Biochemist: The target is RelE from Campylobacter, with the sequence: MYKIAIKRSADKQLDKISKCDLRAALKIRTFLKELEKVENPFATNNAEKMQGYDNRWRWRVGIHYRIIGLKQDEILTIEIIEISSREKAY

The starting minibinder is: GVLTMKEVEKLQDYLFDLYVIMQKEIRKNFSPEEAKKYQKELSYVFENYVMDFIVDLKQEAREAEQ

Predicted structure:
């Protein structure tokens, strides 16, 4: 079980999404709350370790959005560093 | 019983639709200043109570599927 911490820049990205795509923002916020409750947030169907990084993971949310976070096992925390649209959502 | 993940996701979709409608109606029916205040209050209630309820239901559905 991991705690979720959100970097200020990612929080600002989510605020911008709330203004232009409210329904997607609701999905993202609900998903972040879900991640705090699951036993292994890196084993969810929508989770993927990013190639070329030791501790960087991404989660797909809906058709158009993704969340990028840093896995910090020593403090049992995921630091969310980016919340943005997926350029190719297929 | 316990709702399945599919049933919870359907409930989530209804609640999100209702929330969007409510935010739109507030924007339409109040001055910009009043609308901003009421929209913030609605967002607070939704994020702190409704979303937590949805998340709890999803957790129950996951545990039942083990």
């Amino acid at each position: 079980m991991y705690k979720i911490a959100i970097k200020r820049s990612a929080d600002k990205q989510l605020d911008k999404i709330s203004k232009c795509d409210l329904r997607a923002a609701l999905k993202i916020r609900t998903f972040l709350k879900e991640l705090e409750k699951v036993e292994n947030p890196f084993a969810t169907n929508n989770a993927e370790k990013m190639q070329g990084y030791d501790n960087r993971w991404r989660w797909r949310v809906g058709i158009h959005y993704r969340i990028i976070g840093l896995k910090q096992d020593e403090i049992l925390t995921i630091e969310i560093i980016e919340i943005s649209s997926r350029e190719k959502a297929y | 019983g316990v709702l399945t993940m599919k049933e919870v996701e359907k409930l989530q979709d209804y609640l999100f639709d209702l929330y969007v409608i409510m935010q739109k109606e507030i924007r339409k029916n109040f001055s910009p200043e009043e609308a901003k205040k009421y929209q913030k209050e609605l967002s607070y209630v939704f994020e702190n109570y409704v979303m937590d309820f949805i998340v709890d239901l999803k957790q129950e559905a996951r545990e039942a599927e083990q």

Structural biologist: All structures and effects on binding here are computed rather than measured, reflecting how a structure prediction model judges the interface.

Biochemist: What happens with Phe16Ile/Gln23Phe in the binder?

Structural biologist: The pair ranks better and becomes the parent, the design on which further replacements are made. Both sit in the binder's first helix. Ile16 keeps the old ring's contacts with target Leu26 and Lys27 and adds Arg23, while binder Asp13 gains a salt bridge to target Lys27. Phe23 meets target Leu22 as glutamine does, and a nonpolar ring plausibly suits that leucine better, but neither replacement can be credited alone.

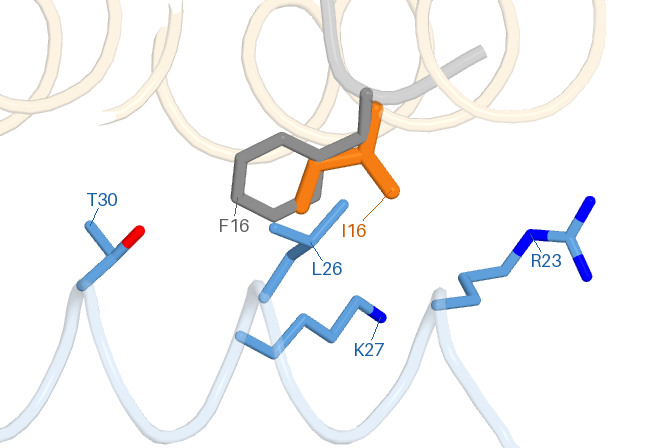
Binder Phe16Ile, with the old side chain gray, the new one orange, and target Arg23, Leu26, Lys27 and Thr30 blue. Each close-up shows one of several predicted models, with close polar atoms joined by dashes; a bond that most other predictions lack is treated as absent in the text.

Biochemist: And Tyr19His, on the same helix?

Structural biologist: The calculation favors it, so it joins the parent. Tyrosine lies against target Leu22 and Leu26, whereas histidine keeps only Leu26, and binder Met51 loses its own contact with that leucine. Lost contacts don't explain a gain; perhaps tyrosine's hydroxyl-tipped ring fits awkwardly here.

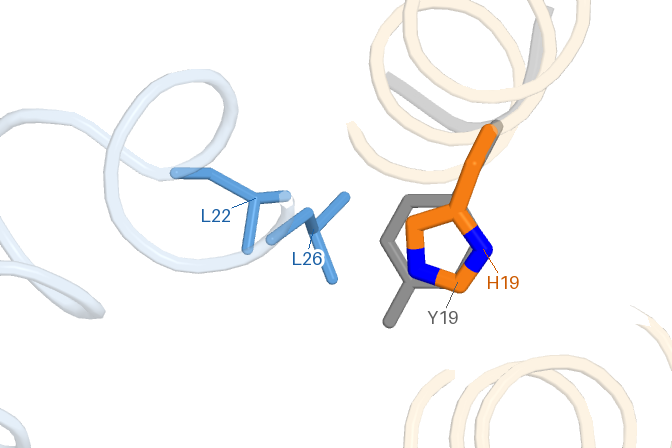
Binder Tyr19His beside target Leu22 and Leu26.

Biochemist: What does Val55Asp do in the second helix?

Structural biologist: It ranks far worse than the parent. Valine rests against target Lys33, Glu34 and Lys37, but with aspartate the complex cannot be modelled reliably, so there are no new contacts to interpret. Those charged target residues have hydrocarbon stems, which probably suit a nonpolar neighbor better than a carboxylate.

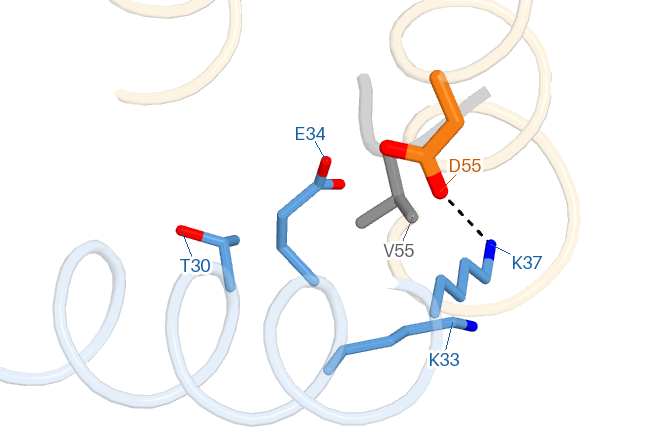
Binder Val55Asp among target Thr30, Lys33, Glu34 and Lys37.

Biochemist: How does Asp17Leu fare?

Structural biologist: It is disfavored, and the parent stays. In the first helix, Asp17 forms a salt bridge with target Arg23, which leucine only grazes. Binder Asp13 loses its bridge to that arginine too, suggesting that the cost lies in leaving a positive charge without acidic partners.

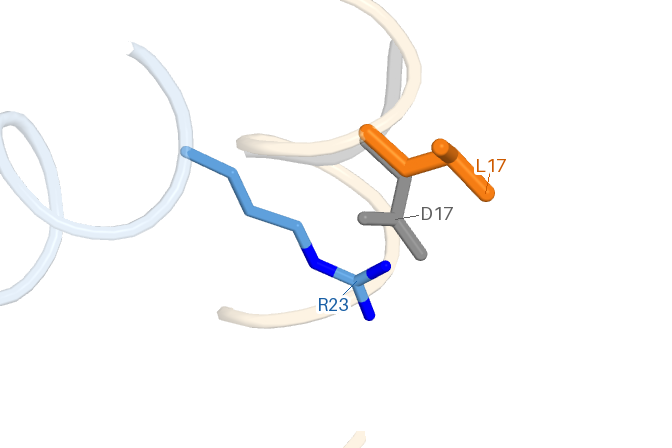
Binder Asp17Leu next to target Arg23.

Biochemist: What about Ile54Thr?

Structural biologist: That step ranks worse. Ile54, in the second helix, sits against target Thr30, and the smaller, more polar threonine hardly reaches it. Binder Gln12 gains a hydrogen bond to target Glu34, but the salt bridges from binder Asp13 to target Arg23 and binder Arg62 to target Glu34 disappear. These losses together may outweigh the new bond.

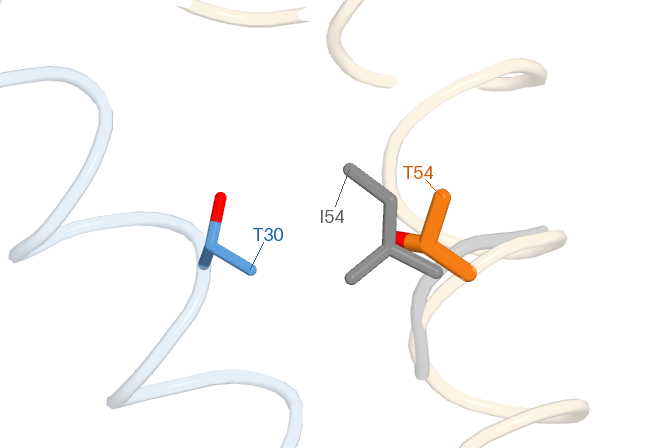
Binder Ile54Thr beside target Thr30.

Biochemist: And Asp13Gly/His19Asp together?

Structural biologist: The calculation disfavors them. Glycine gives up Asp13's salt bridges to target Arg23 and Lys27. Asp19 still meets target Leu26, which binder Met51 now reaches too, while binder Ile54 leaves target Thr30. Lost charge pairing, glycine's poor helix propensity or a charge beside leucine could each be responsible.

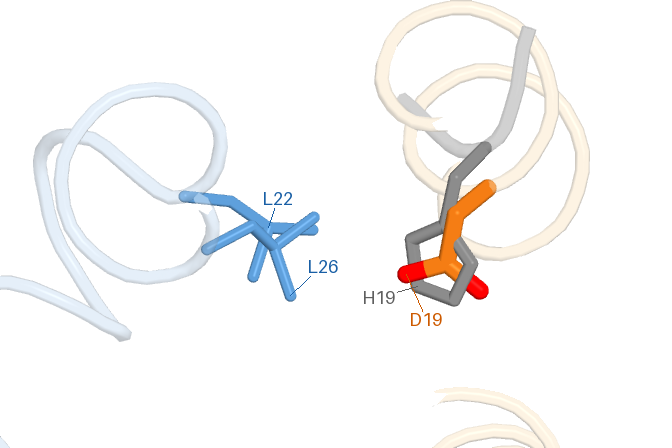
Binder His19Asp with target Leu22 and Leu26.

Biochemist: What comes of Leu18Ala/Met51Ala?

Structural biologist: The ranking is about the same, so the parent is kept. Neither side chain at binder position 18 has a lasting target contact. In the second helix, Met51 touches target Arg29 and Thr30, and alanine touches Thr30 and Lys33. Binder Glu47 gains a salt bridge to target Arg29 as binder Asp13 loses one to target Lys27. Methionine's length seems dispensable in this combination.

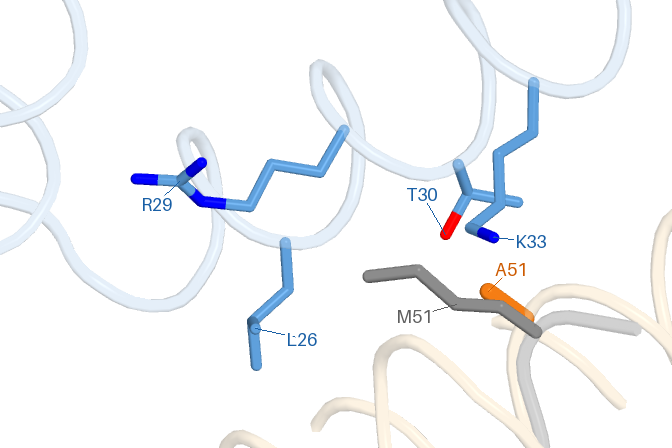
Binder Met51Ala near target Leu26, Arg29, Thr30 and Lys33.

Biochemist: How does His19Phe compare?

Structural biologist: It ranks roughly level, and histidine stays. Phenylalanine only brushes target Leu26, which histidine lies against, and the bridge from binder Asp13 to target Lys27 is lost. Since both rings serve, the earlier gain may owe more to removing tyrosine than to anything special about histidine.

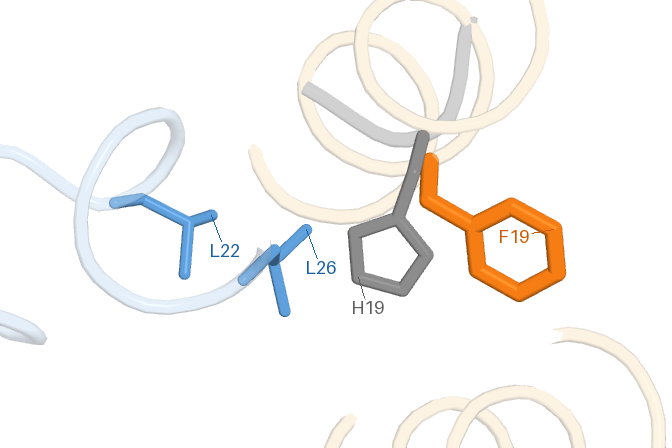
Binder His19Phe alongside target Leu22 and Leu26.

Biochemist: What about Met51Val/Gln59Trp in the second helix?

Structural biologist: This pair is strongly disfavored. Val51 trades target Arg29 for Lys33 and keeps Thr30. Gln59 skims target Lys37, whereas tryptophan finds no consistent partner. Binder Asp52 gains a bridge to that lysine, and binder Ile54 loses target Thr30. The contacts don't account for so large a drop, though an exposed tryptophan or valine's low helix propensity might contribute.

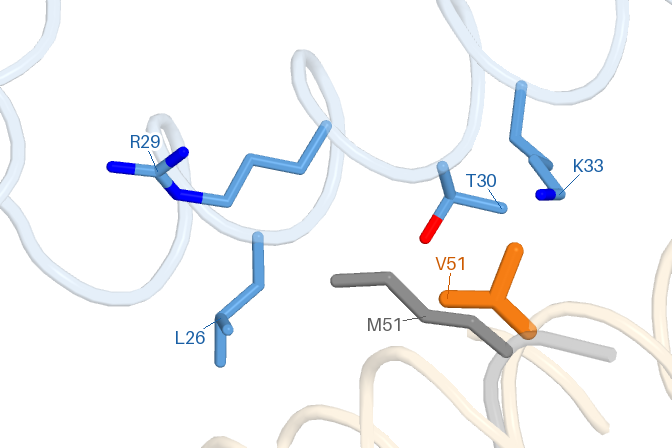
Binder Met51Val with target Leu26, Arg29, Thr30 and Lys33.

Biochemist: And Asp52Asn?

Structural biologist: The ranking is essentially unchanged, and the parent stands. Asp52's salt bridge to target Lys33 gives way to a glancing contact, and binder Glu47 loses its backbone hydrogen bond with the same lysine. This charge pair apparently adds little, as is common for salt bridges exposed to water.

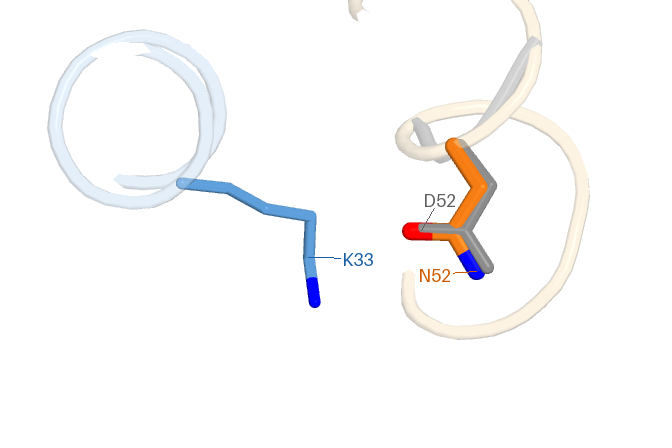
Binder Asp52Asn next to target Lys33.

Biochemist: Where does Val55Leu land?

Structural biologist: About even with the parent, so valine stays. Leucine covers the same target residues, Lys33, Glu34 and Lys37, although binder Ile54 comes away from target Thr30. The site seems to accept a somewhat larger aliphatic side chain.

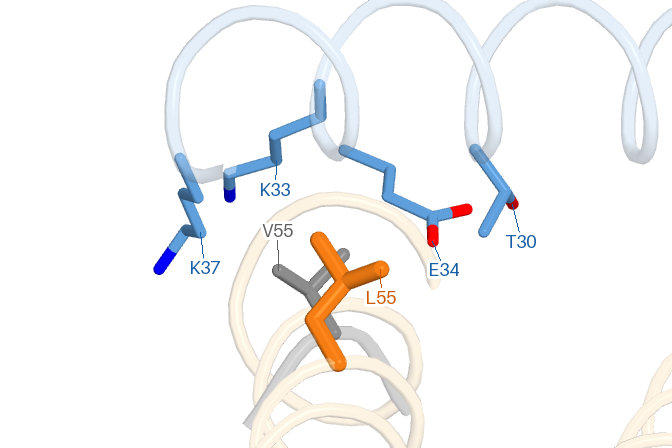
Binder Val55Leu among target Thr30, Lys33, Glu34 and Lys37.

Biochemist: What does the calculation make of Val20Ile/Met51Ile?

Structural biologist: It has no real preference, and neither is carried forward. Ile20, in the first helix, keeps valine's contacts with target Leu22 and Arg23. Ile51 retains target Arg29 and Thr30 and adds Lys33. Binder Glu47 now lies against target Arg29 and forms a salt bridge with it, but loses its backbone hydrogen bond with Lys33. Binder Asp13 and Asp52 lose their bridges to target Arg23 and Lys33, respectively. The gains and losses may cancel.

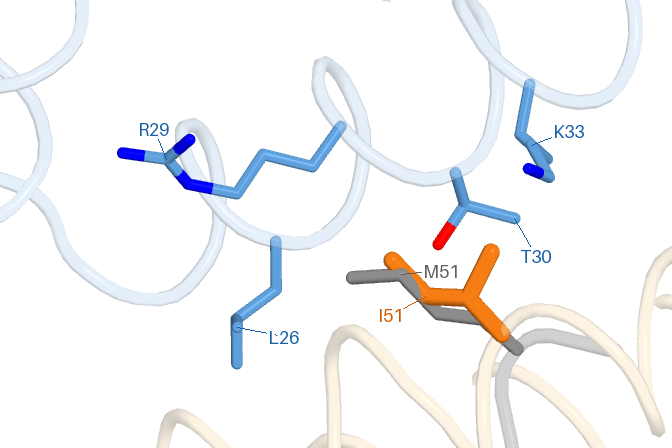
Binder Met51Ile near target Leu26, Arg29, Thr30 and Lys33.

Biochemist: How about Gln12Met?

Structural biologist: It ranks worse. Gln12, in the first helix, lightly touches target Lys27 and Thr30, and methionine keeps only a faint contact with Thr30. So small a change in contacts leaves the result unexplained.

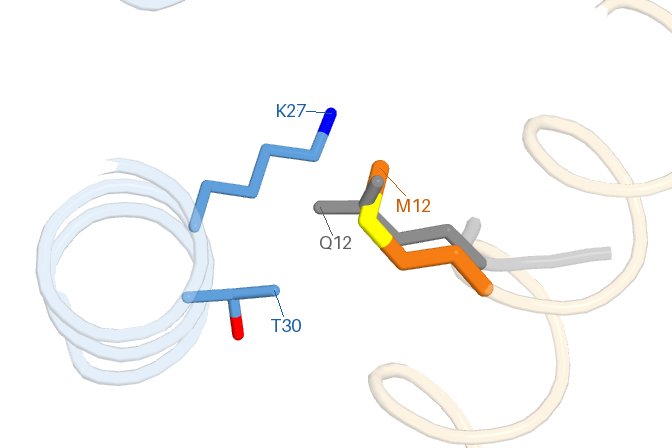
Binder Gln12Met beside target Lys27 and Thr30.

Biochemist: What happens with Ile54Met/Val55Ser?

Structural biologist: That step ranks far worse. Met54 fails to keep isoleucine's contact with target Thr30, and Ser55 loses target Lys33 and Glu34, retaining only Lys37. Binder Glu47's backbone hydrogen bond with target Lys33 also goes. Thinner nonpolar packing is a likely cause, but this step cannot separate the two replacements.

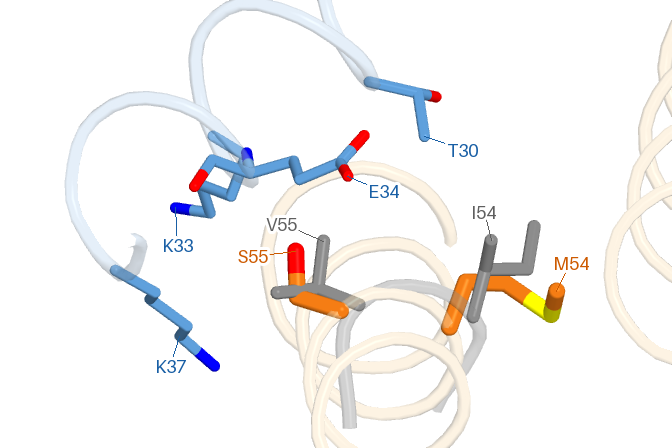
Binder Ile54Met/Val55Ser with target Thr30, Lys33, Glu34 and Lys37.

Biochemist: And Val55Ser alone?

Structural biologist: The calculation strongly disfavors it as well. Of valine's target partners, serine again keeps only Lys37, and binder Ile54 loses target Thr30. This replacement is therefore enough for a large drop. Val55Leu loses the same Ile54 contact without penalty, which points to the missing nonpolar bulk at position 55 itself.

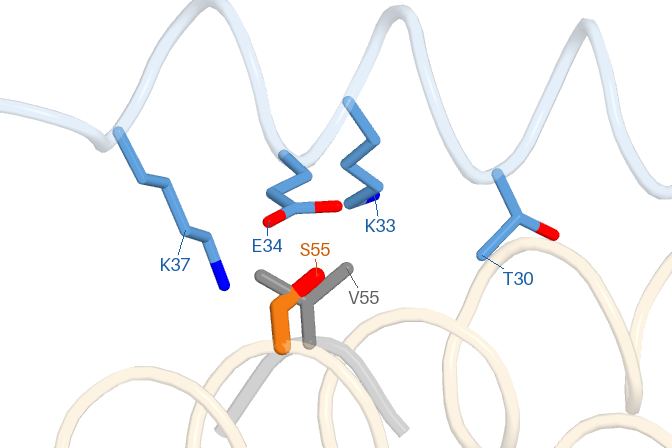
Binder Val55Ser among target Thr30, Lys33, Glu34 and Lys37.

Biochemist: How does Ile16Tyr/Phe46Met fare, with a replacement in each helix?

Structural biologist: It ranks far below the parent. Tyr16 keeps target Leu26 and Lys27 but exchanges Arg23 for Thr30, with which it forms a hydrogen bond. Met46 scarcely reaches target Leu26, where phenylalanine makes good contact. Binder Met51 shifts from target Thr30 to Leu26, binder Ile54 also loses Thr30, and binder Glu47 gains a bridge to target Arg29. Tyrosine may displace its neighbors, or the ring at position 46 may be missed; either way, the new polar bonds do not compensate.

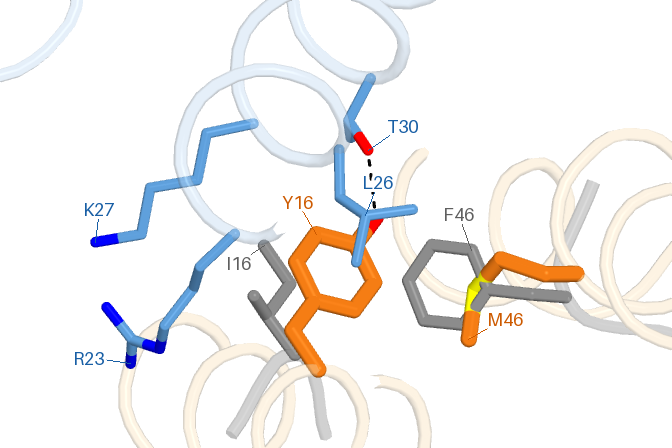
Binder Ile16Tyr/Phe46Met near target Arg23, Leu26, Lys27 and Thr30.

Biochemist: And Phe46Trp/Met51Tyr?

Structural biologist: The pair is heavily disfavored. Trp46 still meets target Leu26, and Tyr51 adds target Leu26 and Lys33 to methionine's partners, Arg29 and Thr30. Binder His19 gains target Leu22, while binder Glu47 loses its backbone hydrogen bond with target Lys33. The contacts give no clear reason for the drop, though two enlarged side chains may crowd the same patch.

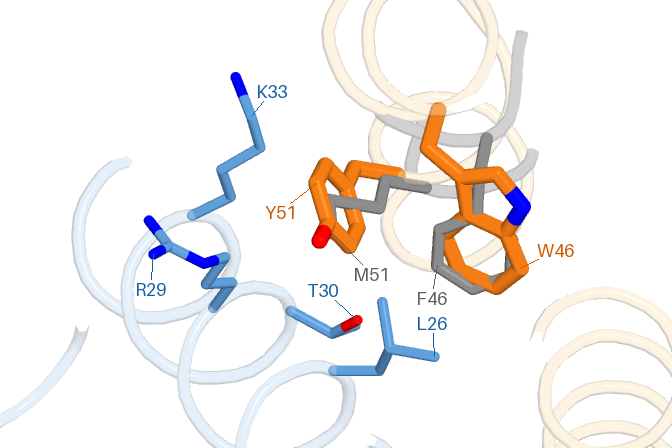
Binder Phe46Trp/Met51Tyr with target Leu26, Arg29, Thr30 and Lys33.

Biochemist: Which design ranks best overall?

Structural biologist: The one carrying Phe16Ile/Tyr19His/Gln23Phe. It ranks far better than the start, and its interface is predicted with confidence. Its sequence is: GVLTMKEVEKLQDYLIDLHVIMFKEIRKNFSPEEAKKYQKELSYVFENYVMDFIVDLKQEAREAEQ

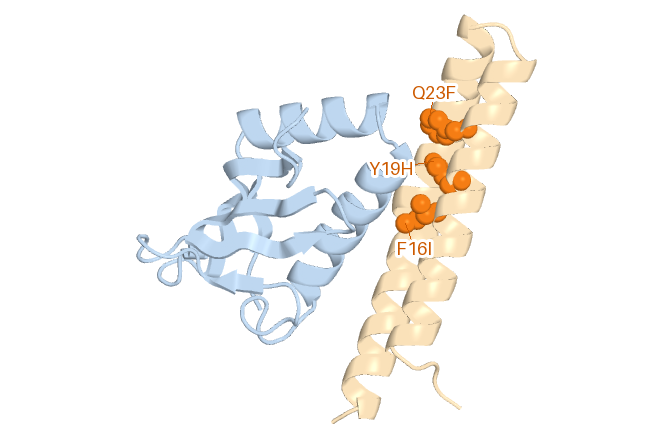
The whole final complex, with the target pale blue, the binder pale orange and side chains that differ from the start as orange spheres.

Biochemist: So what does this target want from a binder?

Structural biologist: The predictions favor two helices laying nonpolar side chains along the target's helical face from Leu22 to Lys37, flanked by complementary charges. The clearest preference is at binder position 55, for valine or leucine against target Lys33, Glu34 and Lys37. Binder Ile54 is preferred to threonine beside target Thr30. Around target Leu22 and Leu26, the favored binder set is Ile16, Phe23 and Phe46, with histidine or phenylalanine at 19 and valine or isoleucine at 20, though of these only position 19 is varied alone.

Among polar residues, the predictions favor keeping binder Gln12, and the acids at 13 and 17 facing the target's Arg23 and Lys27 patch. Binder Lys58 and Arg62 pair with target Glu34 but are untested, while the charge at binder position 52 appears optional. Position 51 tolerates alanine or isoleucine in the pairs tried.

The predictions argue against aspartate or serine at binder position 55, tyrosine at 19 and leucine at 17. They also strongly disfavor the combinations placing tyrosine or tryptophan at 16, 46, 51 or 59, even where those rings add contacts.